The target was zebrafish (Danio rerio) 8-oxo-dGDP phosphatase NUDT18.

Target sequence: MDSQSSILEENLEKILRGEGLEFDSVAEQVDPVTLRKNVCYIVGAVIFNSKEEVLMVQEAKRECYGRWYLPAGRMEECESILEALQREVREEAGIDCQPITLLLVQEQGPRWVRFIFLAEETGGSLKTTAEADDESLQAHWWDRKSPLPLRAHDILSLIDAGLKYRRNPWFPVTQPVDFPCHVVCQRLFLTFISSRADADDRLWLLMSNNNTSHHPRLPIVVSFRTYISKAVSKLIEDCMPSSYISVHIRGILGVQHNGRIPGKTDGICFNTLVLLENTEEGAEIGSPPSLETDCYRWQEVTNQGLKAKIIERIKDGSVLPFQSL

Starting minibinder sequence: SEKVRITIIVEGSPEEIREFLKRVEEIAKGLPLWLAQITEGNIVAIEIRGDPEEVAKLALEILRIAAELGLKVEVEIEVDDPEKALEIAKEAIELAKKHGIDEVEIHIRVE

Here is the predicted structure of the unmutated complex.
């Protein structure tokens, strides 16, 4: 195995572990996004005590005054996602926390992304009404059964996700990693699996070609539109334009963000696991779809350990969920 | 690029989505259209591009399937002709009424 193949396999392993990679160049000319100008990032925390009561805050904002919600708020300039989470929990609830894992990433087009975390209390004390301010009126542990005037009911499914993960994690701990990115985009782990009853599974990844003779790289698609899933369809149309194509977005392997230089590093790269199926009648069962461009190629994964890890993540759905609202 | 693109976004239970995709595949087979089926959890986006009449016809059949299965539905229409966009939206609304769809969101973008 040459050094270029070893580098590719090491990089794929890093992405599977959620460690991330330095951000690759994008093929198209795209202006950087800017926090609080054309993107808004929200962090929210699901925190349980030993009784499985969930941390709630009473809203101070005029529009929802006195109603209850999870600790949540907008990211500020020059923050990491984890820093924003810890700041919001401290400001609104008086609690210090340690993030455990992302539970869910949500989006409403490219302008709005929400990161929901499972976290644990590590210090501080609940904010009381005597400490009320513009951030919140107070904080309380909610038994999830007593009547409570909620700001919105969307948090009920988020709390449930936290309980499920805490009791029986179904994906590896996944946290944002500190790598700069200038756009909102996806690095695609775009896979095709050939499964035959009398043979081992074969696995291909879609790889991007570039002007260099170095190792191939995973494709990056930039999110410009209402749903991140539409960026995937653009790539598929560009390289597989004449077929019925079934695409399964399995979820997120990792999230990369830095935020240190406003207007330059305010982007987010999602490392996204995607399964592609060829649904055309009479299609060659053992082969991935034909490509109608030389910008991409199919790369078979022949390393058995790596292949097994990727296939397991796909088949078990052992990935961080991603939800378009 | 094609002059008409329609995206139908549906949400339902895993069983309902499985049946939906099966039926969509059956009616889309062999049509002279570009079609991508993008699944993310319990949400599926069917993106169709091609000749305006063929795209509208398939989109309405897909909407009928979604209605029969009781799925939550959102429709996005991207065209270069405002009058064509209104015609397609009108037909989608009438189909939704006919099949008892309580709520459908229709978004129109004219390019």
């Amino acid at each position: 195995m040459d050094s270029q193949s070893s580098i590719l396999e090491e990089n794929l392993e890093k992405i599977l572990r959620g460690e991330g990679l330095e951000f690759d160049s994008v093929a198209e000319q795209v202006d950087p996004v800017t926090l609080r100008k054309n993107v808004c990032y929200i962090v929210g925390a699901v925190i349980f005590n030993s009784k499985e009561e969930v941390l709630m805050v009473q809203e101070a904002k005029r529009e929802c005054y006195g109603r209850w919600y999870l600790p949540a708020g907008r990211m500020e300039e020059c923050e990491s996602i984890l820093e924003a989470l810890q700041r919001e929990v401290r400001e609104e609830a008086g609690i210090d926390c340690q993030p455990i894992t992302l539970l869910l990433v949500q989006e409403q087009g490219p302008r709005w992304v929400r990161f929901i975390f499972l976290a644990e209390e590590t210090g501080g004390s609940l904010k009381t009404t005597a400490e009320a301010d513009d951030e919140s009126l107070q904080a309380h542990w909610w038994d999830r059964k007593s009547p409570l005037p909620l700001r919105a009911h969307d948090i009920l499914s988020l709390i449930d996700a936290g309980l499920k993960y805490r009791r029986n994690p179904w994906f590896p701990v996944t946290q944002p990693v500190d790598f700069p990115c200038h756009v909102v985009c996806q690095r695609l782990f775009l896979t095709f699996i050939s499964s035959r009853a009398d043979a081992d599974d074969r696995l291909w990844l879609l790889m991007s070609n570039n002007n260099t003779s170095h190792h191939p790289r995973l494709p990056i698609v930039v999110s410009f539109r209402t749903y991140i899933s539409k960026a995937v369809s653009k790539l598929i149309e560009d390289c597989m334009p004449s077929s019925y194509i079934s695409v399964h977005i399995r979820g997120i392997l990792g999230v990369q963000h830095n935020g240190r230089i406003p207007g330059k590093t305010d982007g987010i790269c999602f490392n996204t696991l995607v399964l592609l199926e060829n649904t055309e009648e009479g299609a060659e069962i053992g082969s991935p779809p034909s490509l109608e461009t030389d910008c991409y190629r199919w790369q078979e994964v022949t390393n058995q350990g790596l292949k097994a890890k990727i296939i397991e993540r796909i088949k078990d759905g052992s990935v961080l969920p991603f939800q378009s609202l | 690029s094609e002059k008409v693109r329609i995206t139908i976004i549906v949400e339902g239970s895993p069983e309902e989505i499985r049946e939906f995709l099966k039926r969509v595949e059956e009616i889309a087979k062999g049509l002279p259209l570009w079609l991508a089926q993008i699944t993310e959890g319990n949400i599926v986006a069917i993106e169709i591009r091609g000749d305006p009449e063929e795209v509208a016809k398939l989109a309405l059949e897909i909407l009928r399937i979604a209605a029969e299965l009781g799925l939550k539905v959102e429709v996005e229409i991207e065209v270069d002709d405002p009058e064509k966009a209104l015609e397609i939206a009108k037909e989608a609304i009438e189909l939704a009424k006919k099949h008892g769809i309580d709520e459908v969101e229709i978004h129109i973008r004219v390019e």

All structures and binding outcomes described here were predicted by computer, not measured.

## Candidate 1: Ala36Ile

For the binder mutation Ala36Ile, the predicted effect on binding was unfavorable. Ala36, in the binder's second strand, had only grazed target Ile245. With isoleucine there, the binder could not be placed reliably on the target, possibly because the larger side chain needed more room than the site offered. The starting design was retained.

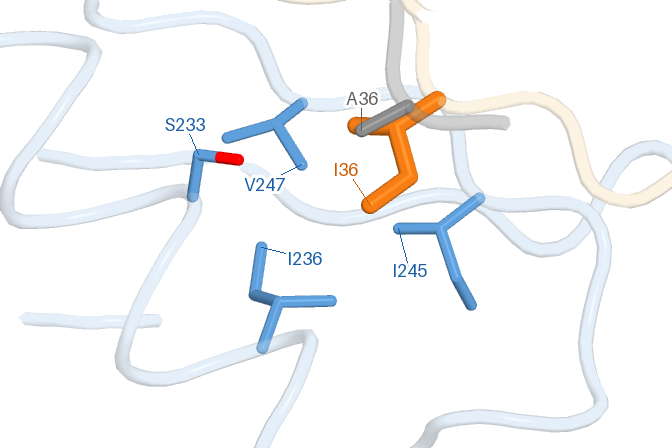
Ala36Ile, with the old side chain in gray, the new one in orange, and target Ser233, Ile236, Ile245 and Val247 in blue. In every panel, a dashed line is a polar contact in that particular model; the discussion ignores those that don't recur across predictions.

## Candidate 2: Trp34Tyr

There was reason to expect that Trp34Tyr would make binding much weaker. Trp34, also in the binder's second strand, had rested against Ile236 and Glu237 on a target helix, whereas the tyrosine variant had no well-defined binding mode. Aromatic character alone was apparently insufficient, and the broader indole ring may have been needed to cover this surface. Trp34 was kept.

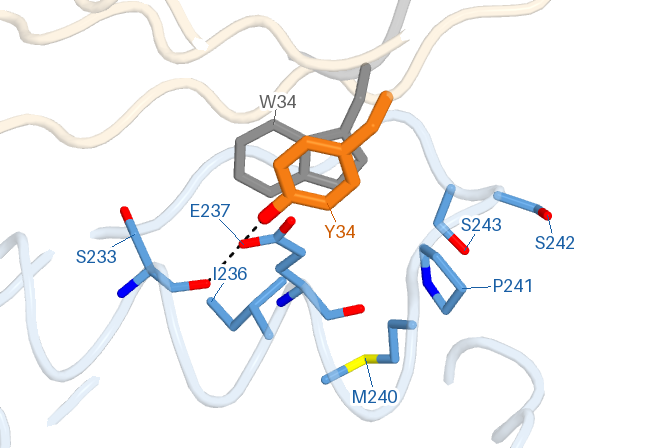
Trp34Tyr, shown with target residues including Ile236, Glu237 and Met240.

## Candidate 3: Ala36Thr

The computed consequence of Ala36Thr was greatly weakened binding. Alanine's marginal contact with target Ile245 gave way to a complex too uncertain to interpret. Threonine may have brought a hydroxyl into nonpolar surroundings, where it would lose water without gaining a hydrogen-bond partner. The starting design remained the best so far.

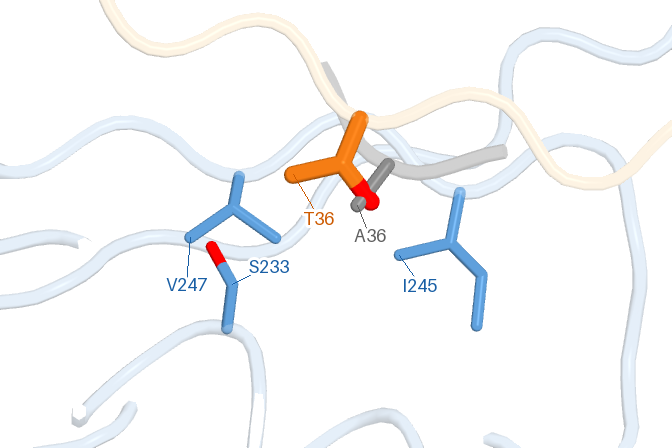
Ala36Thr, shown with target Ser233, Ile245 and Val247.

## Candidate 4: Ala36Val

For Ala36Val, the verdict on predicted binding was favorable. Where alanine had only brushed target Ile245, valine packed against Ile236 of the target helix. Valine is close to threonine in shape but has no hydroxyl, and it is one carbon smaller than isoleucine. The series therefore suggested a nonpolar space that alanine underfilled and isoleucine overfilled. Ala36Val was carried forward.

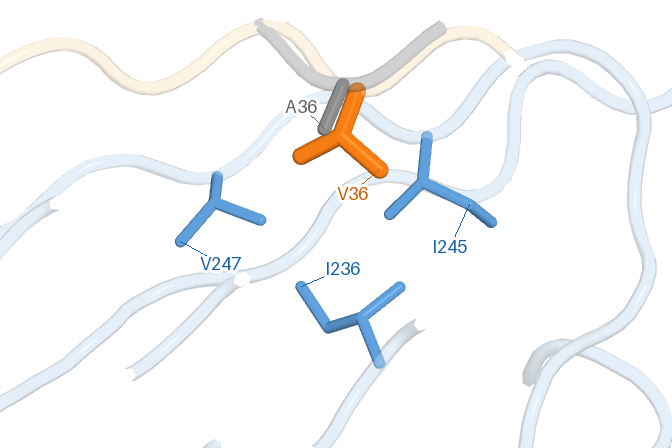
Ala36Val, shown with target Ile236, Ile245 and Val247.

## Candidate 5: Arg109Glu

Arg109Glu was expected to make binding weaker than in the best design so far. Arg109, in the binder's fifth strand, had lain near the similarly charged target Arg225, and glutamate replaced that pairing with a salt bridge.

Other contacts shifted too. Binder Ile38 and Ile43 gained packing against target Val247 and Ser324, respectively, but binder Arg5 approached the positive charge of target Lys230, and binder Thr39 lost its packing with target His248. These mixed changes did not clearly explain the result, although the new salt bridge was evidently not enough to improve the design. Arg109 was kept.

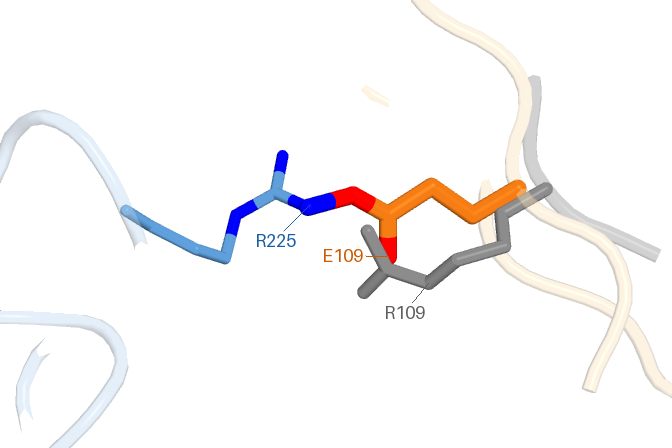
Arg109Glu and target Arg225, with the previous binder superimposed on the new pose.

## Candidate 6: Ile38Met

The modelled consequence of Ile38Met was a large loss of binding strength. From the binder's second strand, Ile38 had contacted both Ser233 in the target helix and Ile249 in a target strand. The methionine variant gave no dependable arrangement of the two proteins. A compact, branched side chain probably fitted between these elements better than a long, flexible one, and the mutation was dropped.

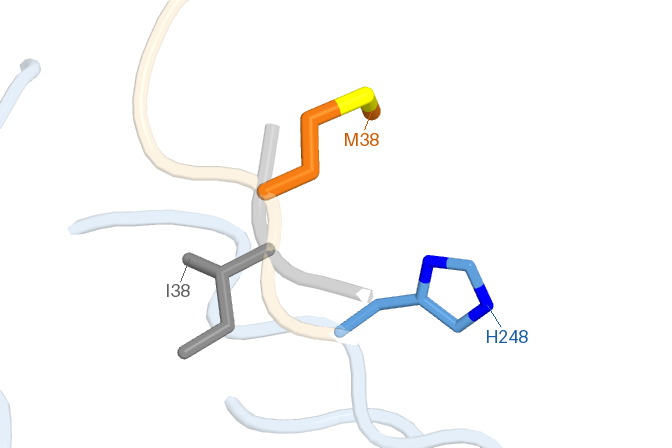
Ile38Met and target His248, with the previous binder superimposed on the new pose.

## Candidate 7: Gln37Gly

For Gln37Gly, the binding prediction was strongly unfavorable. The backbone of binder Gln37 had hydrogen-bonded to that of target Ile245 and Val247, pairing the second strand with the target's strand, while its side chain hydrogen-bonded to target Tyr244 and Ser246. With glycine, the binder's position became uncertain. Glycine cannot supply those side-chain bonds, and its flexibility may also have loosened the strand pairing. Gln37 was retained.

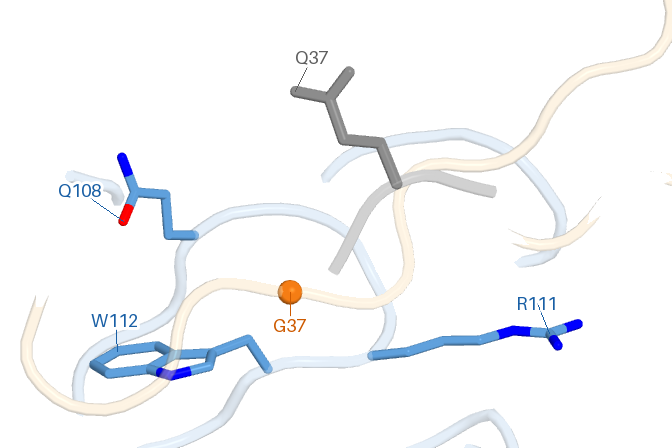
Gln37Gly and target Gln108, Arg111 and Trp112, with the previous binder overlaid on the new pose.

## Candidate 8: Ala45Trp

There was reason to expect that Ala45Trp would make binding much stronger. Ala45, in the binder's third strand, had made no consistent contact with the target, whereas tryptophan reached target Tyr227, Lys230 and Ser324. Binder Glu47 also gained a salt bridge to target Lys230, although binder Thr39 no longer packed against target His248.

The large ring probably filled unused space beside the paired strands, where a tyrosine ring and the hydrocarbon portion of a lysine offered suitable packing surfaces. Ala45Trp joined Ala36Val in the best design so far.

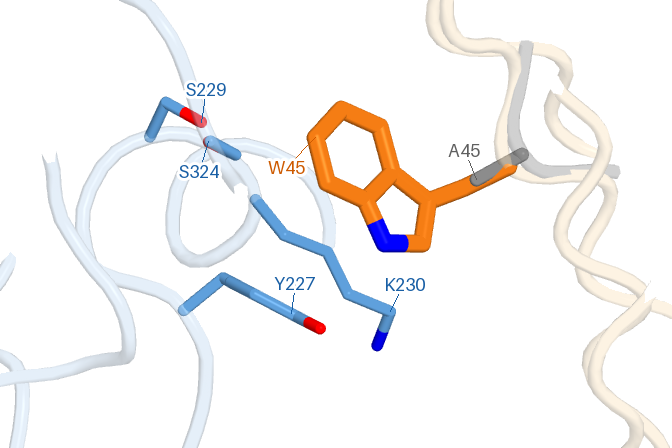
Ala45Trp, shown with target Tyr227, Ser229, Lys230 and Ser324.

## Candidate 9: Leu33Asp

The predicted consequence of Leu33Asp was sharply weakened binding. Leu33, in the binder loop leading into the second strand, had made only slight contact with target Ser243, yet the aspartate variant could not be positioned with confidence. So minor a contact did not account for the loss. Leucine may instead have supported the loop's shape, or a charge may have been poorly tolerated there. The mutation was not kept.

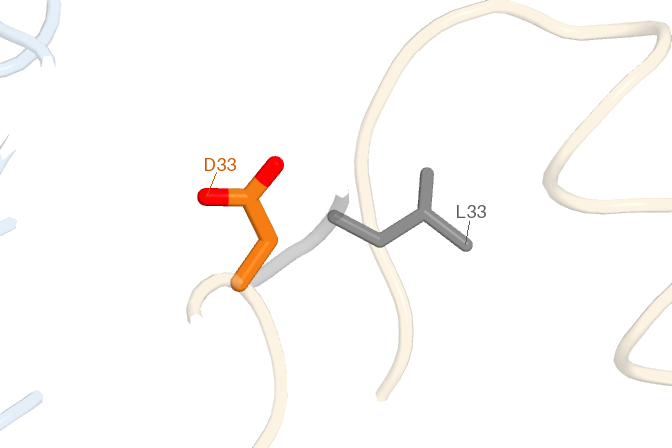
Leu33Asp, with the previous binder overlaid on the new pose and no target residue near enough to be drawn.

## Candidate 10: Leu35Gly + Ile38Leu + Glu47Ala

For Leu35Gly + Ile38Leu + Glu47Ala, the computed verdict on binding was strongly unfavorable. In the best design so far, binder Leu35 had lain against target Tyr244 and formed backbone hydrogen bonds with target Ser243 and Ile245. Binder Ile38 had nestled among target Lys230, Val232, Ser233 and Ile249. Glu47, in the binder's third strand, had made a salt bridge to target Lys230 and a hydrogen bond to target Ser233.

No reliable complex emerged for the variant. A more flexible strand, altered side-chain branching and lost polar contacts could each have contributed, but their effects could not be separated. None of the mutations was retained.

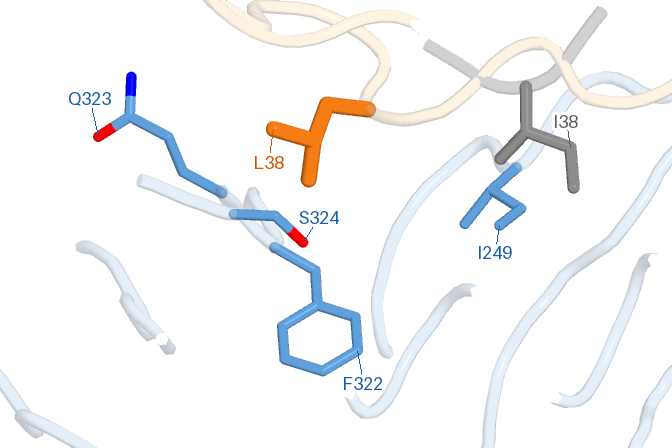
Ile38Leu and target Ile249, Phe322, Gln323 and Ser324, with the previous binder superimposed on the new pose.

## Candidate 11: Glu25Tyr + Leu33Tyr

Glu25Tyr + Leu33Tyr was expected to make binding neither appreciably stronger nor weaker. In the binder's first helix, Tyr25 preserved glutamate's packing with target Tyr244 and also reached target Thr279 and Glu281, hydrogen-bonding to their backbones. Binder Tyr33 remained peripheral, skimming target Ser242 and Ser243.

Elsewhere, binder Val36 gained contact with target Ser233 and Ile245, while binder Glu26 came near the likewise negative target Glu281. That repulsion may have offset the gains, or the added contacts may have been worth little. The best design so far was unchanged.

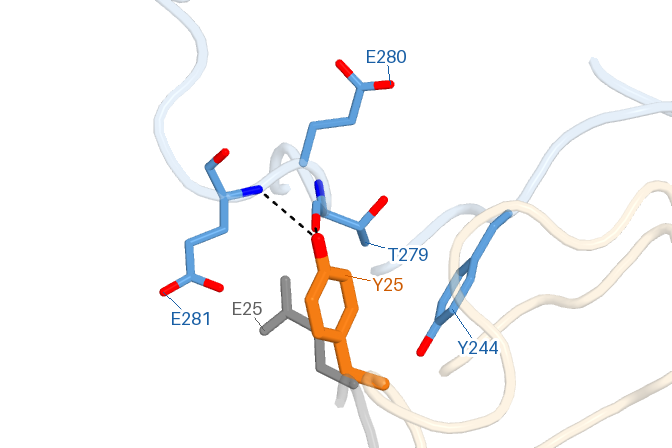
Glu25Tyr, shown with target Tyr244, Thr279, Glu280 and Glu281.

## Candidate 12: Leu33Thr + Leu35Thr

The modelled consequence of Leu33Thr + Leu35Thr was much weaker binding. Binder Leu33 had lightly touched target Ser243, and binder Leu35 had joined the strand pairing while packing against target Tyr244. The variant's placement was too doubtful to assign contacts. Smaller, more polar side chains may have removed useful hydrophobic packing, though neither mutation was tested alone. Both were discarded.

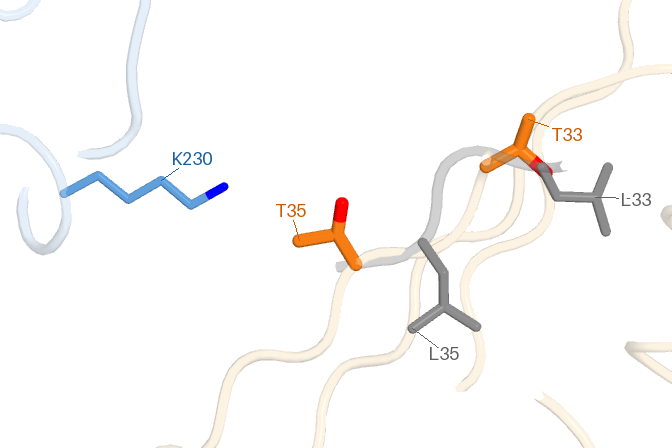
Leu33Thr + Leu35Thr and target Lys230, with the previous binder overlaid on the new pose.

## Candidate 13: Lys29Arg + Leu35Val + Thr39Arg

For Lys29Arg + Leu35Val + Thr39Arg, the predicted effect on binding was favorable. Lys29, in a binder loop, had scarcely reached target Glu281, whereas arginine lay against target Thr279 and Glu280 and hydrogen-bonded to the Thr279 backbone. Binder Val35 preserved leucine's backbone bonds and its contact with target Tyr244. Binder Arg39 kept threonine's backbone bonds to target Val247 and Ile249 and restored packing with target His248.

The reach of the arginines and valine's preference for strands were all plausible contributors, but none was isolated. All three mutations were carried forward.

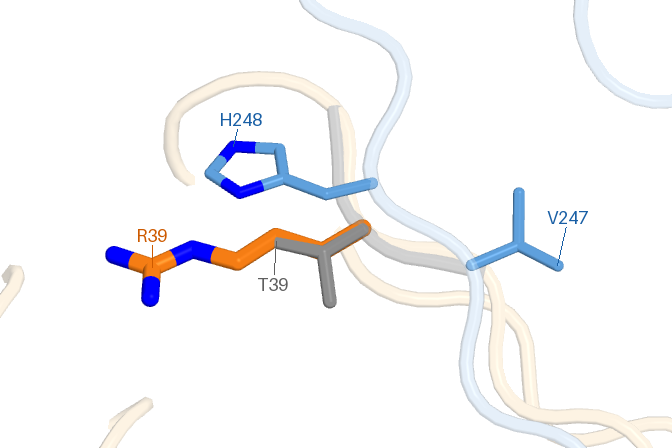
Thr39Arg, shown with target Val247 and His248.

## Candidate 14: Trp45Val

There was reason to expect that Trp45Val would make binding much weaker. Binder Trp45 had spanned target Tyr227, Lys230 and Ser324, and the valine variant had no convincing bound orientation. Together with the earlier comparison against alanine, this suggested that a small hydrophobic side chain could not bridge the gap. Trp45 was retained.

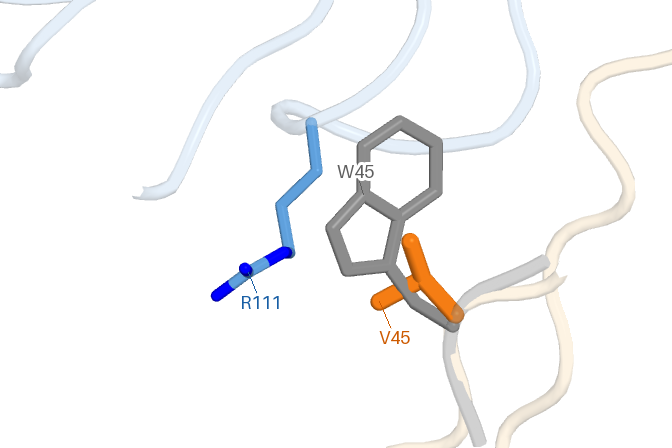
Trp45Val and target Arg111, with the previous binder superimposed on the new pose.

## Final design and target preferences

The best design overall carried Lys29Arg + Leu35Val + Ala36Val + Thr39Arg + Ala45Trp. It was predicted to bind far better than the starting design, and its interface was modelled with confidence.

Final sequence: SEKVRITIIVEGSPEEIREFLKRVEEIARGLPLWVVQIREGNIVWIEIRGDPEEVAKLALEILRIAAELGLKVEVEIEVDDPEKALEIAKEAIELAKKHGIDEVEIHIRVE

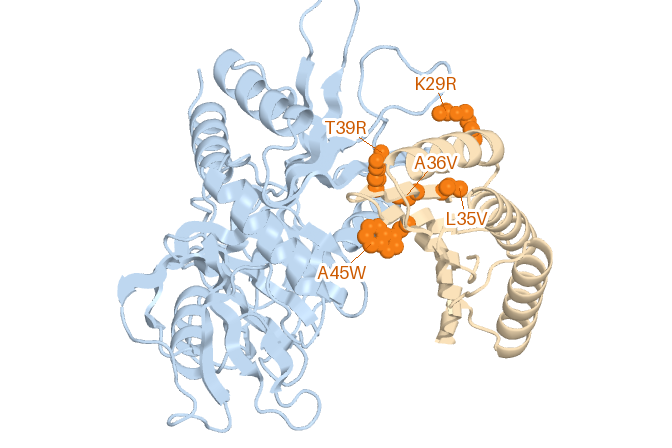
The final complex, with the target in pale blue, the binder in pale orange, and side chains that differ from the start as orange spheres.

The predictions favored a binder whose second strand paired, through the backbones of positions 35, 37 and 39, with the target segment from Ser243 to Ile249. Facing the target helix, they favored closely fitted hydrophobic residues: a broad tryptophan at binder position 34, valine at 36 and isoleucine at 38. On the strand's other face, the preferred combination was a nonpolar Val35 against target Tyr244, a hydrogen-bonding Gln37 and a long Arg39 against target His248.

On the binder's third strand, tryptophan at 45 gave the largest predicted gain. Binder Glu47 and Arg49 complemented the charges of target Lys230 and Glu237, and binder Arg29 reached the target loop at Thr279, although their individual contributions were not established.

The predictions disfavored smaller residues at binder positions 34 and 45, a polar or oversized residue at 36, methionine at 38, glycine in the pairing strand, aspartate at 33, and threonines at 33 and 35 together. Extra peripheral contacts from Tyr25 or a salt bridge from Glu109 did not yield a better candidate, so the predictions gave priority to preserving the strand pairing and filling the space beside it with side chains of suitable size and shape.